Designing a two-helix minibinder against a bacterial hypoxanthine phosphoribosyltransferase

The target is hypoxanthine phosphoribosyltransferase from Bacteroidales, an enzyme that salvages purine bases. The site poses a mixed chemical problem. Its middle is greasy and aromatic, but acids and lysines crowd around that middle, so a binder must bury hydrophobic surface while placing each charge beside a partner of opposite sign. No laboratory measurements were used: the structures and the effects on binding described here are all computational predictions.

Target sequence: MKRIQINSFIFEEIISSKQIEERVSEVARQINSEYQGKKPIFIPVLNGSFMFASNLIQQIDIPLEISFVKLKSYQGMESKGYIDEVSGLDVNITNRHVIIVEDIVESGLTTRYLMDKLSKYHPTSIQIATFLYKPQKLKEENHPLKYICFSIKDEFVVGYGLDLDGYYRNLNSVYQLVK

Starting binder sequence: MTIEEIEKRMKDLEIIAKKLMDLDIELENDPNGDPELISEVKDLIYAIIRLNMKLDKMKERLENQ

In silico complex, binder last:
């Protein structure tokens, strides 16, 4: 069982790099099939989605565009329902098919804010691809999560884009805090 | 703060995190456990671990002076 130590805290691997590659490839194949002829615009939400988005998008074999966005006051302000700004959107999404790429969906507040913001430009569709999903923290039915790589417990994880205080995003696996 | 003082506070945070981890386990095993309360306890554990990381960064800056 792979483990890492972060200060005095132990994290153990719960999703291996092999499992990640297999599942991301499955999602890529699904997107390739469902978006034939649609020329989707991928909107990865930085910083956390960078590893998932890179792996996923390089497996998409239809024409596509990419526009990275960053949300101000992401983690701590999200729990208070306050997201100040979306920056980095540099493509016209009017009448286009949009796929938002997230590292993790928990409460859905970030996703809802971004969906509302983008809907003002009248895209033909908006779907969400998320690497991780915590179903216990989401309260809304009919949430627009179309592509979910892994559903996990409400536990703290690092790796594959997910950080602890800015560190560990570069780990090639997902590690969970050992209690 | 001195390096020694920072290390002392990091140890305090470890102790607090451990106590909250015990509470988290107790609440998860309680048939009356409130999911919202459990979620709040988990958020506190994460916040304390993050604070411990920030103190460690402060210690490293002082060591590099």
């Amino acid at each position: 069982m792979k483990r890492i130590q972060i200060n005095s805290f132990i994290f153990e691997e719960i999703i291996s790099s092999k499992q990640i590659e297999e599942r991301v490839s499955e999602v890529a194949r699904q997107i390739n099939s469902e978006y034939q002829g649609k020329k989707p615009i991928f909107i990865p939400v930085l910083n956390g989605s960078f590893m998932f988005a890179s792996n996923l998008i390089q497996q998409i074999d239809i024409p596509l565009e990419i526009s990275f966005v960053k949300l101000k006051s992401y983690q701590g302000m999200e729990s208070k329902g306050y997201i100040d700004e979306v920056s980095g959107l540099d493509v016209n999404i009017t009448n286009r098919h949009v796929i938002i790429v997230e590292d993790i969906v928990e409460s859905g507040l970030t996703t809802r804010y971004l969906m509302d913001k983008l809907s003002k430009y009248h895209p033909t569709s908006i779907q969400i691809a998320t690497f991780l999903y915590k179903p216990q923290k989401l309260k809304e039915e009919n949430h627009p999560l179309k592509y979910i790589c892994f559903s996990i417990k409400d536990e703290f994880v690092v790796g594959y884009g997910l950080d602890l205080d800015g560190y560990y995003r570069n780990l090639n696996s997902v590690y969970q805090l050992v209690k | 703060m001195t390096i020694e003082e920072i290390e002392k506070r990091m140890k305090d945070l470890e102790i607090i995190a451990k106590k909250l981890m015990d509470l988290d386990i107790e609440l998860e095993n309680d048939p009356n456990g409130d999911p919202e309360l459990i979620s709040e306890v988990k958020d506190l554990i994460y916040a304390i671990i993050r604070l411990n990381m920030k103190l460690d960064k402060m210690k490293e800056r002082l060591e590099n002076q």

On the target, Ile6, Phe9, Phe156, Leu164 and Leu177 supplied most of the greasy surface, with Tyr167 and Tyr168 nearby. Asp154, Glu155, Asp163 and Asp165 carried negative charge, Lys137 and Lys179 positive charge, and Asn7 and Ser8 offered polar contacts. The binder, a 65-residue minibinder, met this surface with two helices. In each trial, substitutions were made in the parent sequence, meaning the best design so far.

Trial 1 was methionine 53 to phenylalanine, in the binder's second helix. It was predicted to improve binding, and it became part of the parent sequence. Met53 had packed against the target's Leu164 and Asp165. Phe53 kept both and also reached Ile6, Tyr167 and Tyr168. A likely reason is that a flat aromatic ring suits a pocket lined by leucine, isoleucine and tyrosines. Nearby, the binder's Lys57 lost a hydrogen bond to the backbone of Asp165, a cost that the wider packing apparently outweighed.

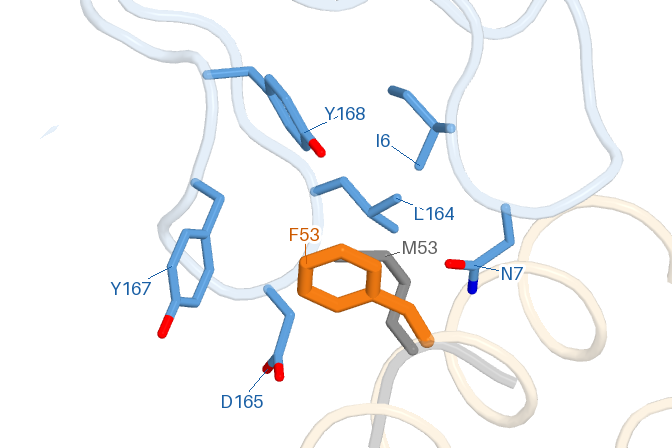
Methionine 53 to phenylalanine, with the old side chain in gray, the new one in orange and target residues, including Leu164, Tyr167 and Tyr168, in blue. In every panel, a dashed line is a polar contact in that particular model; the text goes by what most predictions agree on, which may be fewer bonds.

Trial 2 was tyrosine 46 to phenylalanine, also in the second helix. It was predicted to leave binding about the same, so the parent sequence stood. Tyr46 had packed on the target's Phe156, and Phe46 did so too, adding a contact with Glu155. The two side chains differ only by a hydroxyl group, and Tyr46 had made no hydrogen bond to the target with it, which probably explains why so little changed.

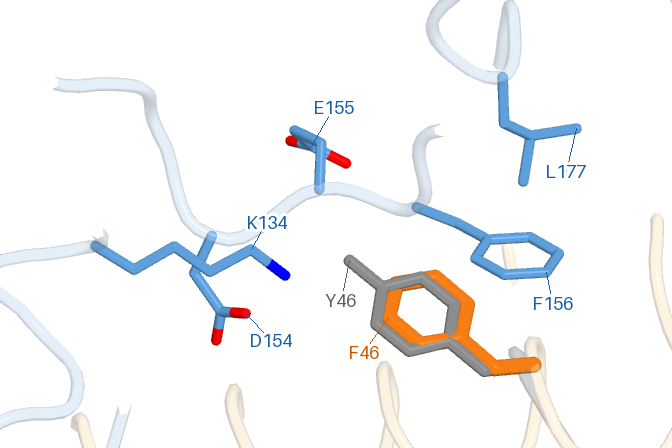
Tyrosine 46 to phenylalanine, shown with target residues including Glu155 and Phe156.

Trial 3 combined three substitutions: alanine 17 to valine and glutamate 28 to phenylalanine in the first helix, and serine 39 to threonine in the second. Together they were predicted to impair binding greatly, and none was kept. Val17 still packed on the target's Phe9, as Ala17 had. Glu28 had formed a salt bridge with Lys179, although it also lay near the like-charged Glu155; Phe28 made no steady contact. Ser39 had hydrogen-bonded to Lys137, while Thr39 only grazed Lys137 and Asp154. The lost polar contacts probably hurt, but this trial could not divide the blame among the three.

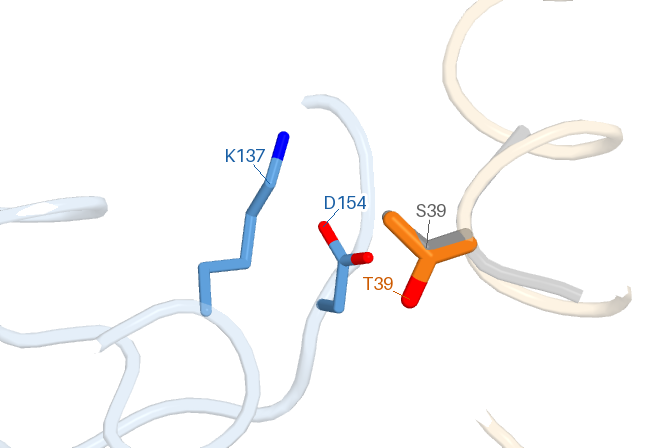
Serine 39 to threonine, shown with the target's Lys137 and Asp154.

Trial 4 returned to position 46 with tyrosine 46 to glutamate. It was predicted to improve binding and was carried forward. Glu46 still packed on the target's Phe156. The larger change was at the binder's Arg50, which now also packed on Phe156 and hydrogen-bonded to the backbone of Asp163. One inference is that the negative charge of Glu46 helped to settle the positively charged Arg50 nearby. The binder's Ile49 gave up its contact with Leu164 in the exchange.

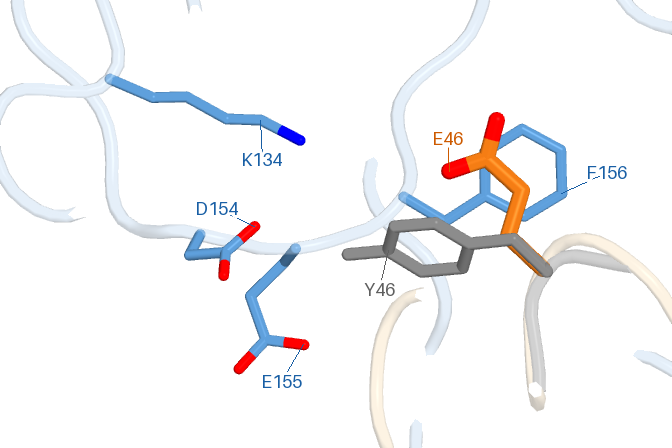
Tyrosine 46 to glutamate, shown with target residues including Asp154, Glu155 and Phe156.

Trial 5 was glutamate 40 to tyrosine, in the second helix. Binding was predicted to be about the same, and the parent sequence was retained. Neither Glu40 nor Tyr40 made steady contact with the target, so even a large change in size and charge had little there to act on.

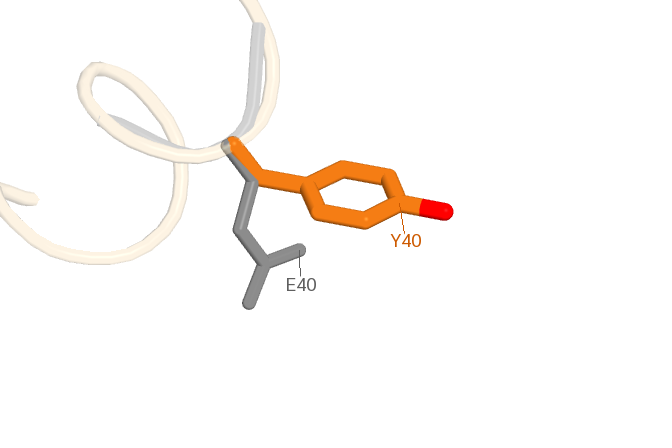
Glutamate 40 to tyrosine, where no target residue lies close enough to be drawn.

Trial 6 was asparagine 52 to leucine, in the second helix. It was predicted to impair binding and was not kept. Asn52 had hydrogen-bonded to the target's Asn7. Leu52 packed on Phe9 instead, while the binder's Asp56 took up a hydrogen bond to Asn7. The extra greasy contact evidently did not compensate, perhaps because leucine cannot satisfy a polar neighbor.

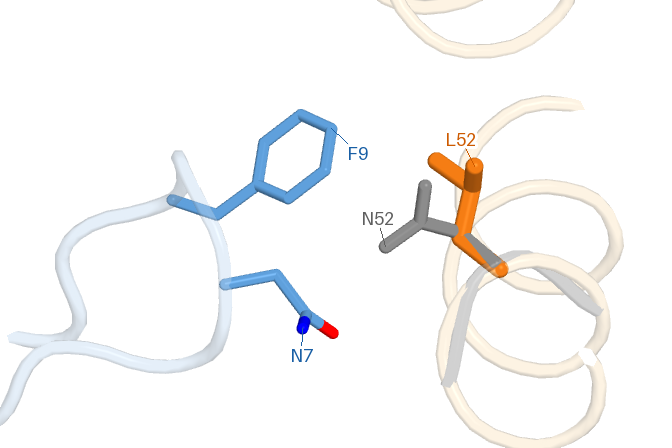
Asparagine 52 to leucine, shown with the target's Asn7 and Phe9.

Trial 7 made three substitutions at once: leucine 23 to glutamate in the first helix, with aspartate 56 to serine and methionine 58 to glutamate in the second. The set was predicted to improve binding, and all three entered the parent sequence. Only position 56 touched the target: Asp56 had packed on Asn7, whereas Ser56 hydrogen-bonded to it. Positions 23 and 58 made no steady contact before or after. The binder's Ile25 also gained packing on Lys179. The new hydrogen bond may have helped, but the three changes were never separated, so the credit stays shared.

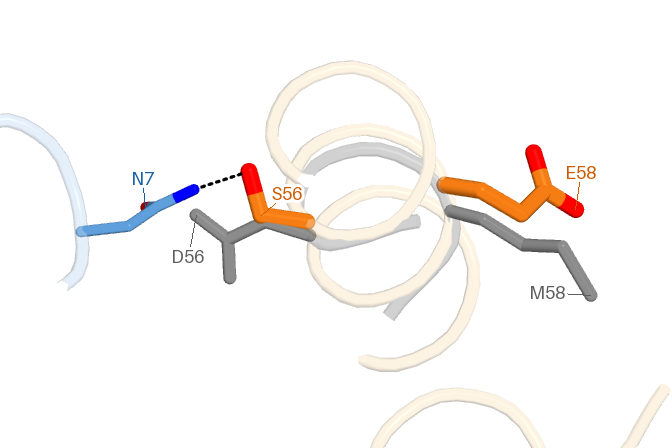
Aspartate 56 to serine and methionine 58 to glutamate, shown with the target's Asn7.

Trial 8 was glutamate 28 to tyrosine, in the first helix. It was predicted to impair binding, and Glu28 stayed. Glu28 had paired with the target's Lys179 despite lying close to Glu155. Tyr28 made no steady contact at all. An uncharged side chain cannot form that salt bridge, which is the simplest reading of the loss.

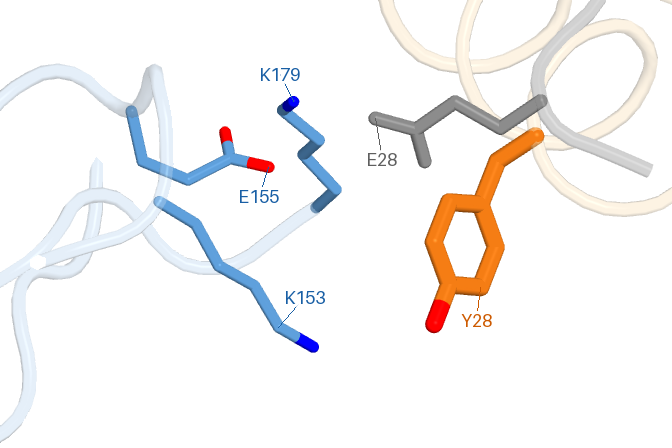
Glutamate 28 to tyrosine, shown with the target's Lys153, Glu155 and Lys179.

Trial 9 was isoleucine 45 to valine, in the second helix. It was predicted to leave binding about the same, and the parent sequence was unchanged. Both side chains only brushed the target's Leu177. Valine is slightly smaller but just as greasy, so a small effect at the edge of the contact is unsurprising.

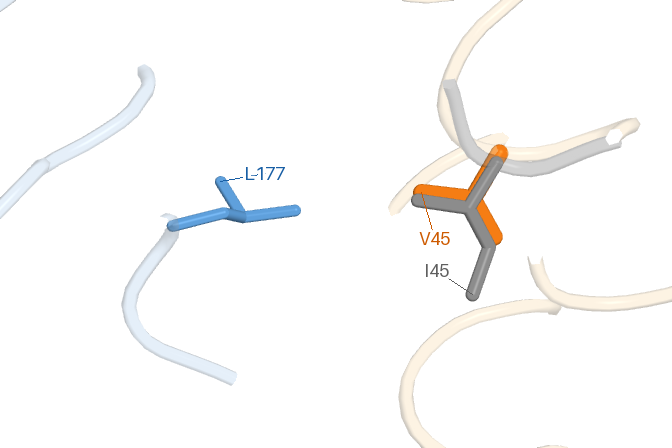
Isoleucine 45 to valine, shown with the target's Leu177.

Trial 10 was methionine 21 to phenylalanine, in the first helix. Binding was again predicted to be about the same, and Met21 was retained. Met21 had packed on the target's Leu177 and Lys179; Phe21 held both and added Phe9. Against that, the binder's Ile25 lost its packing on Lys179 and Glu28 lost its salt bridge with the same lysine. The gains and losses may roughly have cancelled.

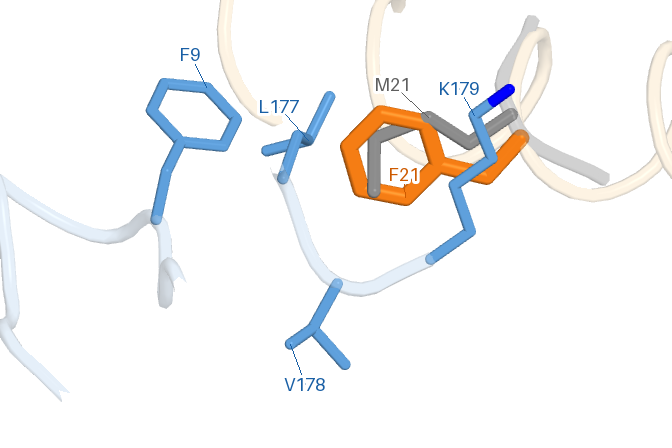
Methionine 21 to phenylalanine, shown with the target's Phe9, Leu177, Val178 and Lys179.

Trial 11 was isoleucine 49 to tyrosine, in the middle of the second helix. It was predicted to impair binding greatly and was rejected. Ile49 had packed on the target's Phe9, Phe156 and Leu177, and Tyr49 touched the same three. Elsewhere, however, the binder's Glu14 lost packing on Ser8, and Lys18 lost packing on Phe9. Tyrosine is bulkier and more polar than isoleucine, so it probably fitted poorly among these greasy neighbors.

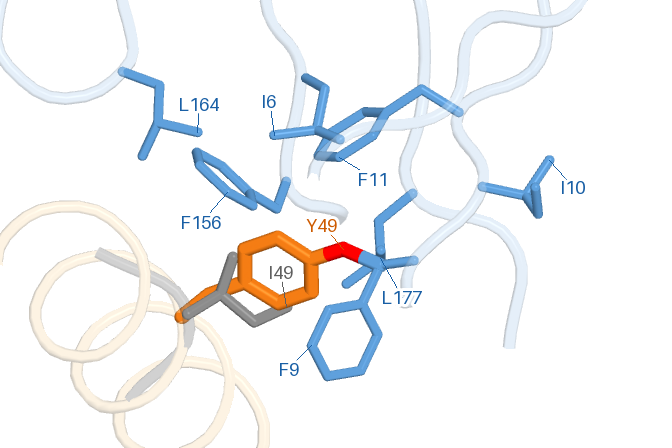
Isoleucine 49 to tyrosine, shown with target residues including Phe9, Phe156 and Leu177.

Trial 12 was glutamate 14 to tyrosine, in the first helix. It was predicted to leave binding about the same, and Glu14 stayed. Glu14 had hydrogen-bonded to the target's Ser8 and packed on Ser8 and Phe9. Tyr14 lost the hydrogen bond but kept the packing, and the binder's Lys18 let go of Phe9. Tyrosine's aromatic surface beside Phe9 may have offset those losses.

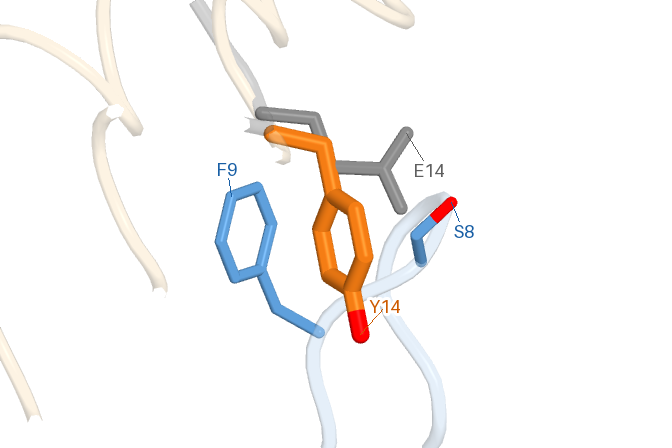
Glutamate 14 to tyrosine, shown with the target's Ser8 and Phe9.

Trial 13 was glutamate 28 to lysine, a reversal of charge in the first helix. It was predicted to impair binding, and the parent sequence stood. Glu28 had paired with the target's Lys179; Lys28 paired with Glu155 instead. One salt bridge replaced another, so the contacts alone do not explain the loss.

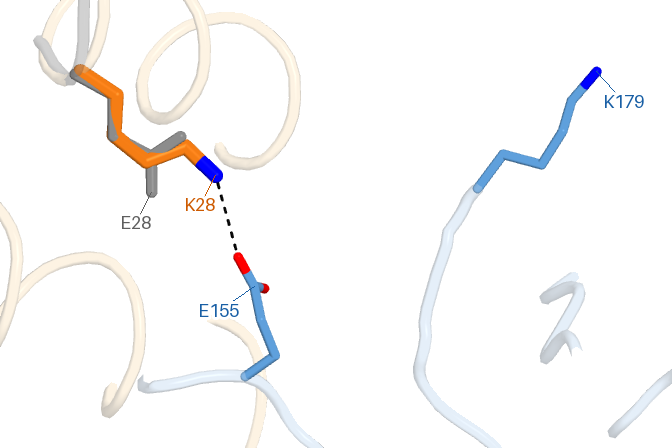
Glutamate 28 to lysine, shown with the target's Glu155 and Lys179.

Trial 14 was glutamate 46 to histidine, in the second helix. It was predicted to impair binding, so Glu46 was kept. His46 still packed on the target's Phe156 and even gained a hydrogen bond to that residue's backbone. But the binder's Arg50 lost its hydrogen bond to the backbone of Asp163, and Lys18 lost its packing on Phe9. Histidine lacks glutamate's negative charge, which may have left Arg50 less well held.

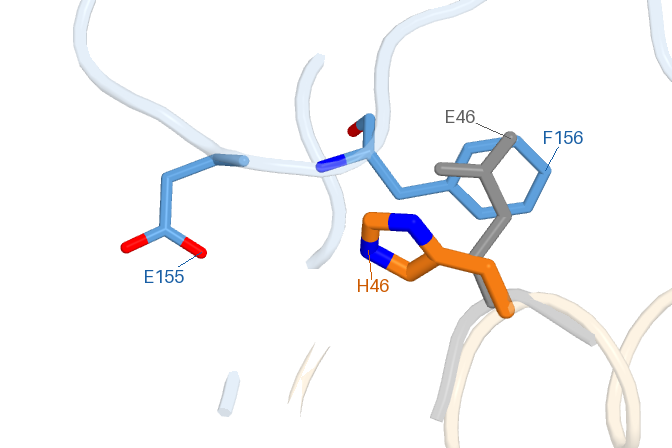
Glutamate 46 to histidine, shown with the target's Glu155 and Phe156.

Trial 15 was glutamate 28 to phenylalanine, this time on its own. It was predicted to impair binding and was not adopted. As with tyrosine, the salt bridge to the target's Lys179 vanished and the new ring found no steady contact. Phe28 was therefore harmful by itself, though that does not clear the other two substitutions of trial 3.

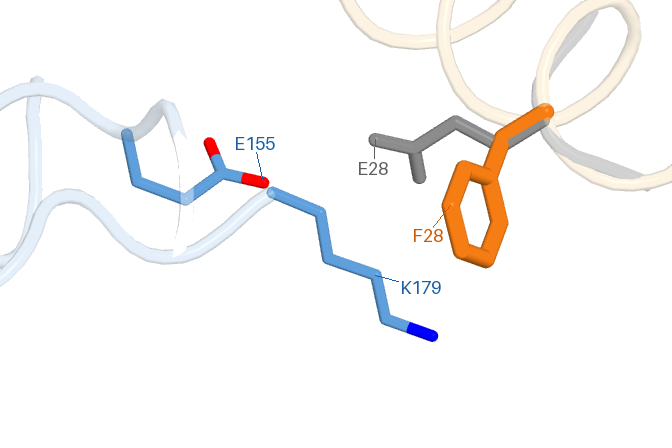
Glutamate 28 to phenylalanine, shown with the target's Glu155 and Lys179.

Trial 16 was lysine 42 to glutamate, in the second helix. It was predicted to impair binding, and Lys42 remained. Lys42 had packed on the target's Asp154 and paired with Glu155, with Lys179 close by as a like charge. Glu42 still packed on Asp154 and paired with Lys179, but now faced Glu155 as a like charge. The binder's Ser39 gained a hydrogen bond to Asp154, while Lys18 lost Phe9. Adding negative charge beside two acids was probably unfavorable.

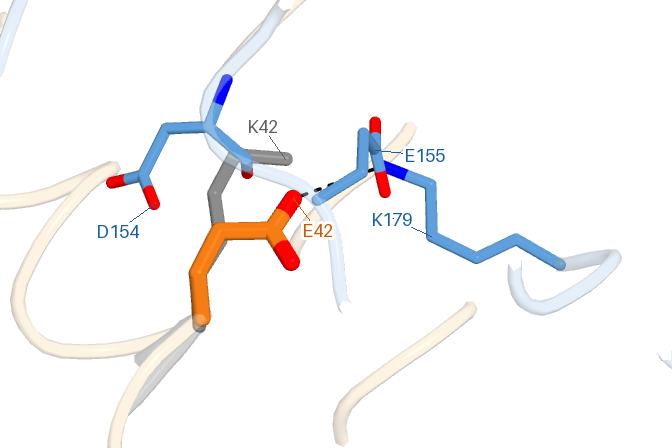
Lysine 42 to glutamate, shown with the target's Asp154, Glu155 and Lys179.

Trial 17 combined glutamate 46 to leucine, isoleucine 49 to valine and phenylalanine 53 to serine, all in the second helix. The set was predicted to impair binding greatly and was discarded. Leu46 kept its packing on the target's Phe156. Val49 held Phe9 and gained Leu164 but lost Phe156 and Leu177. Ser53 kept Leu164 and hydrogen-bonded to Asp165, yet gave up Ile6, Tyr167 and Tyr168. The binder's Arg50 also lost Phe156 and the backbone of Asp163. Reduced greasy contact is a plausible cause, but the shares of the three cannot be told apart.

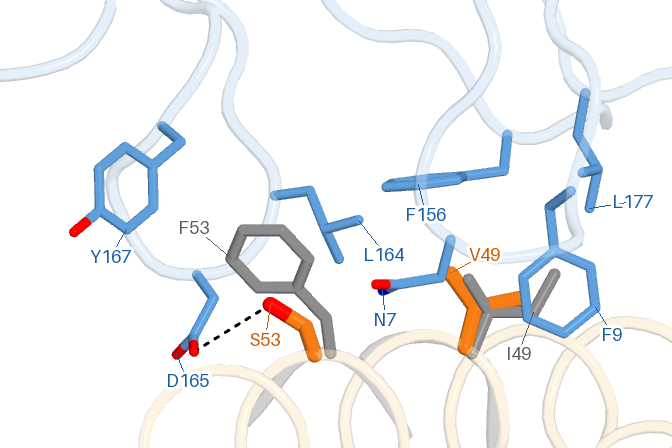
Phenylalanine 53 to serine and isoleucine 49 to valine, shown with target residues including Phe9, Leu164, Tyr167 and Leu177.

The best design overall was the parent sequence left by trial 7. It carried Phe53, Glu46, Glu23, Ser56 and Glu58, and it was predicted to bind far better than the starting design.

Best binder sequence: MTIEEIEKRMKDLEIIAKKLMDEDIELENDPNGDPELISEVKDLIEAIIRLNFKLSKEKERLENQ

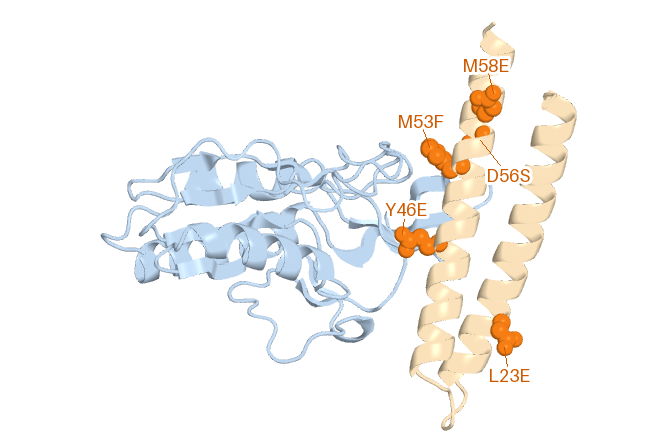
The whole complex, with the target in pale blue, the binder in pale orange and the side chains that differ from the start as orange spheres.

What the predictions favored in a binder for this target was a greasy center with well-matched charges around it. Position 53 wanted a large aromatic side chain to fill the space among Ile6, Leu164, Tyr167 and Tyr168; phenylalanine surpassed methionine, and serine appeared only in a poor combination. Position 49 favored isoleucine against Phe9, Phe156 and Leu177. Tyrosine there was very costly, while valine was never tested alone. Position 46 favored glutamate over tyrosine, phenylalanine and histidine, seemingly through its effect on Arg50. Position 28 needed glutamate near Lys179, since tyrosine, phenylalanine and lysine all did worse, and position 42 needed lysine near Asp154 and Glu155. Position 52 favored a polar asparagine facing Asn7. Serine at 56 may serve the same residue, though it arrived with two other changes. Positions 14, 21, 40 and 45 tolerated the single substitutions tried, and 17 and 39 remain unresolved. The things to avoid were uncharged side chains at 28, added negative charge at 42, a bulky polar ring at 49, and trading the hydrogen bond at 52 for more grease.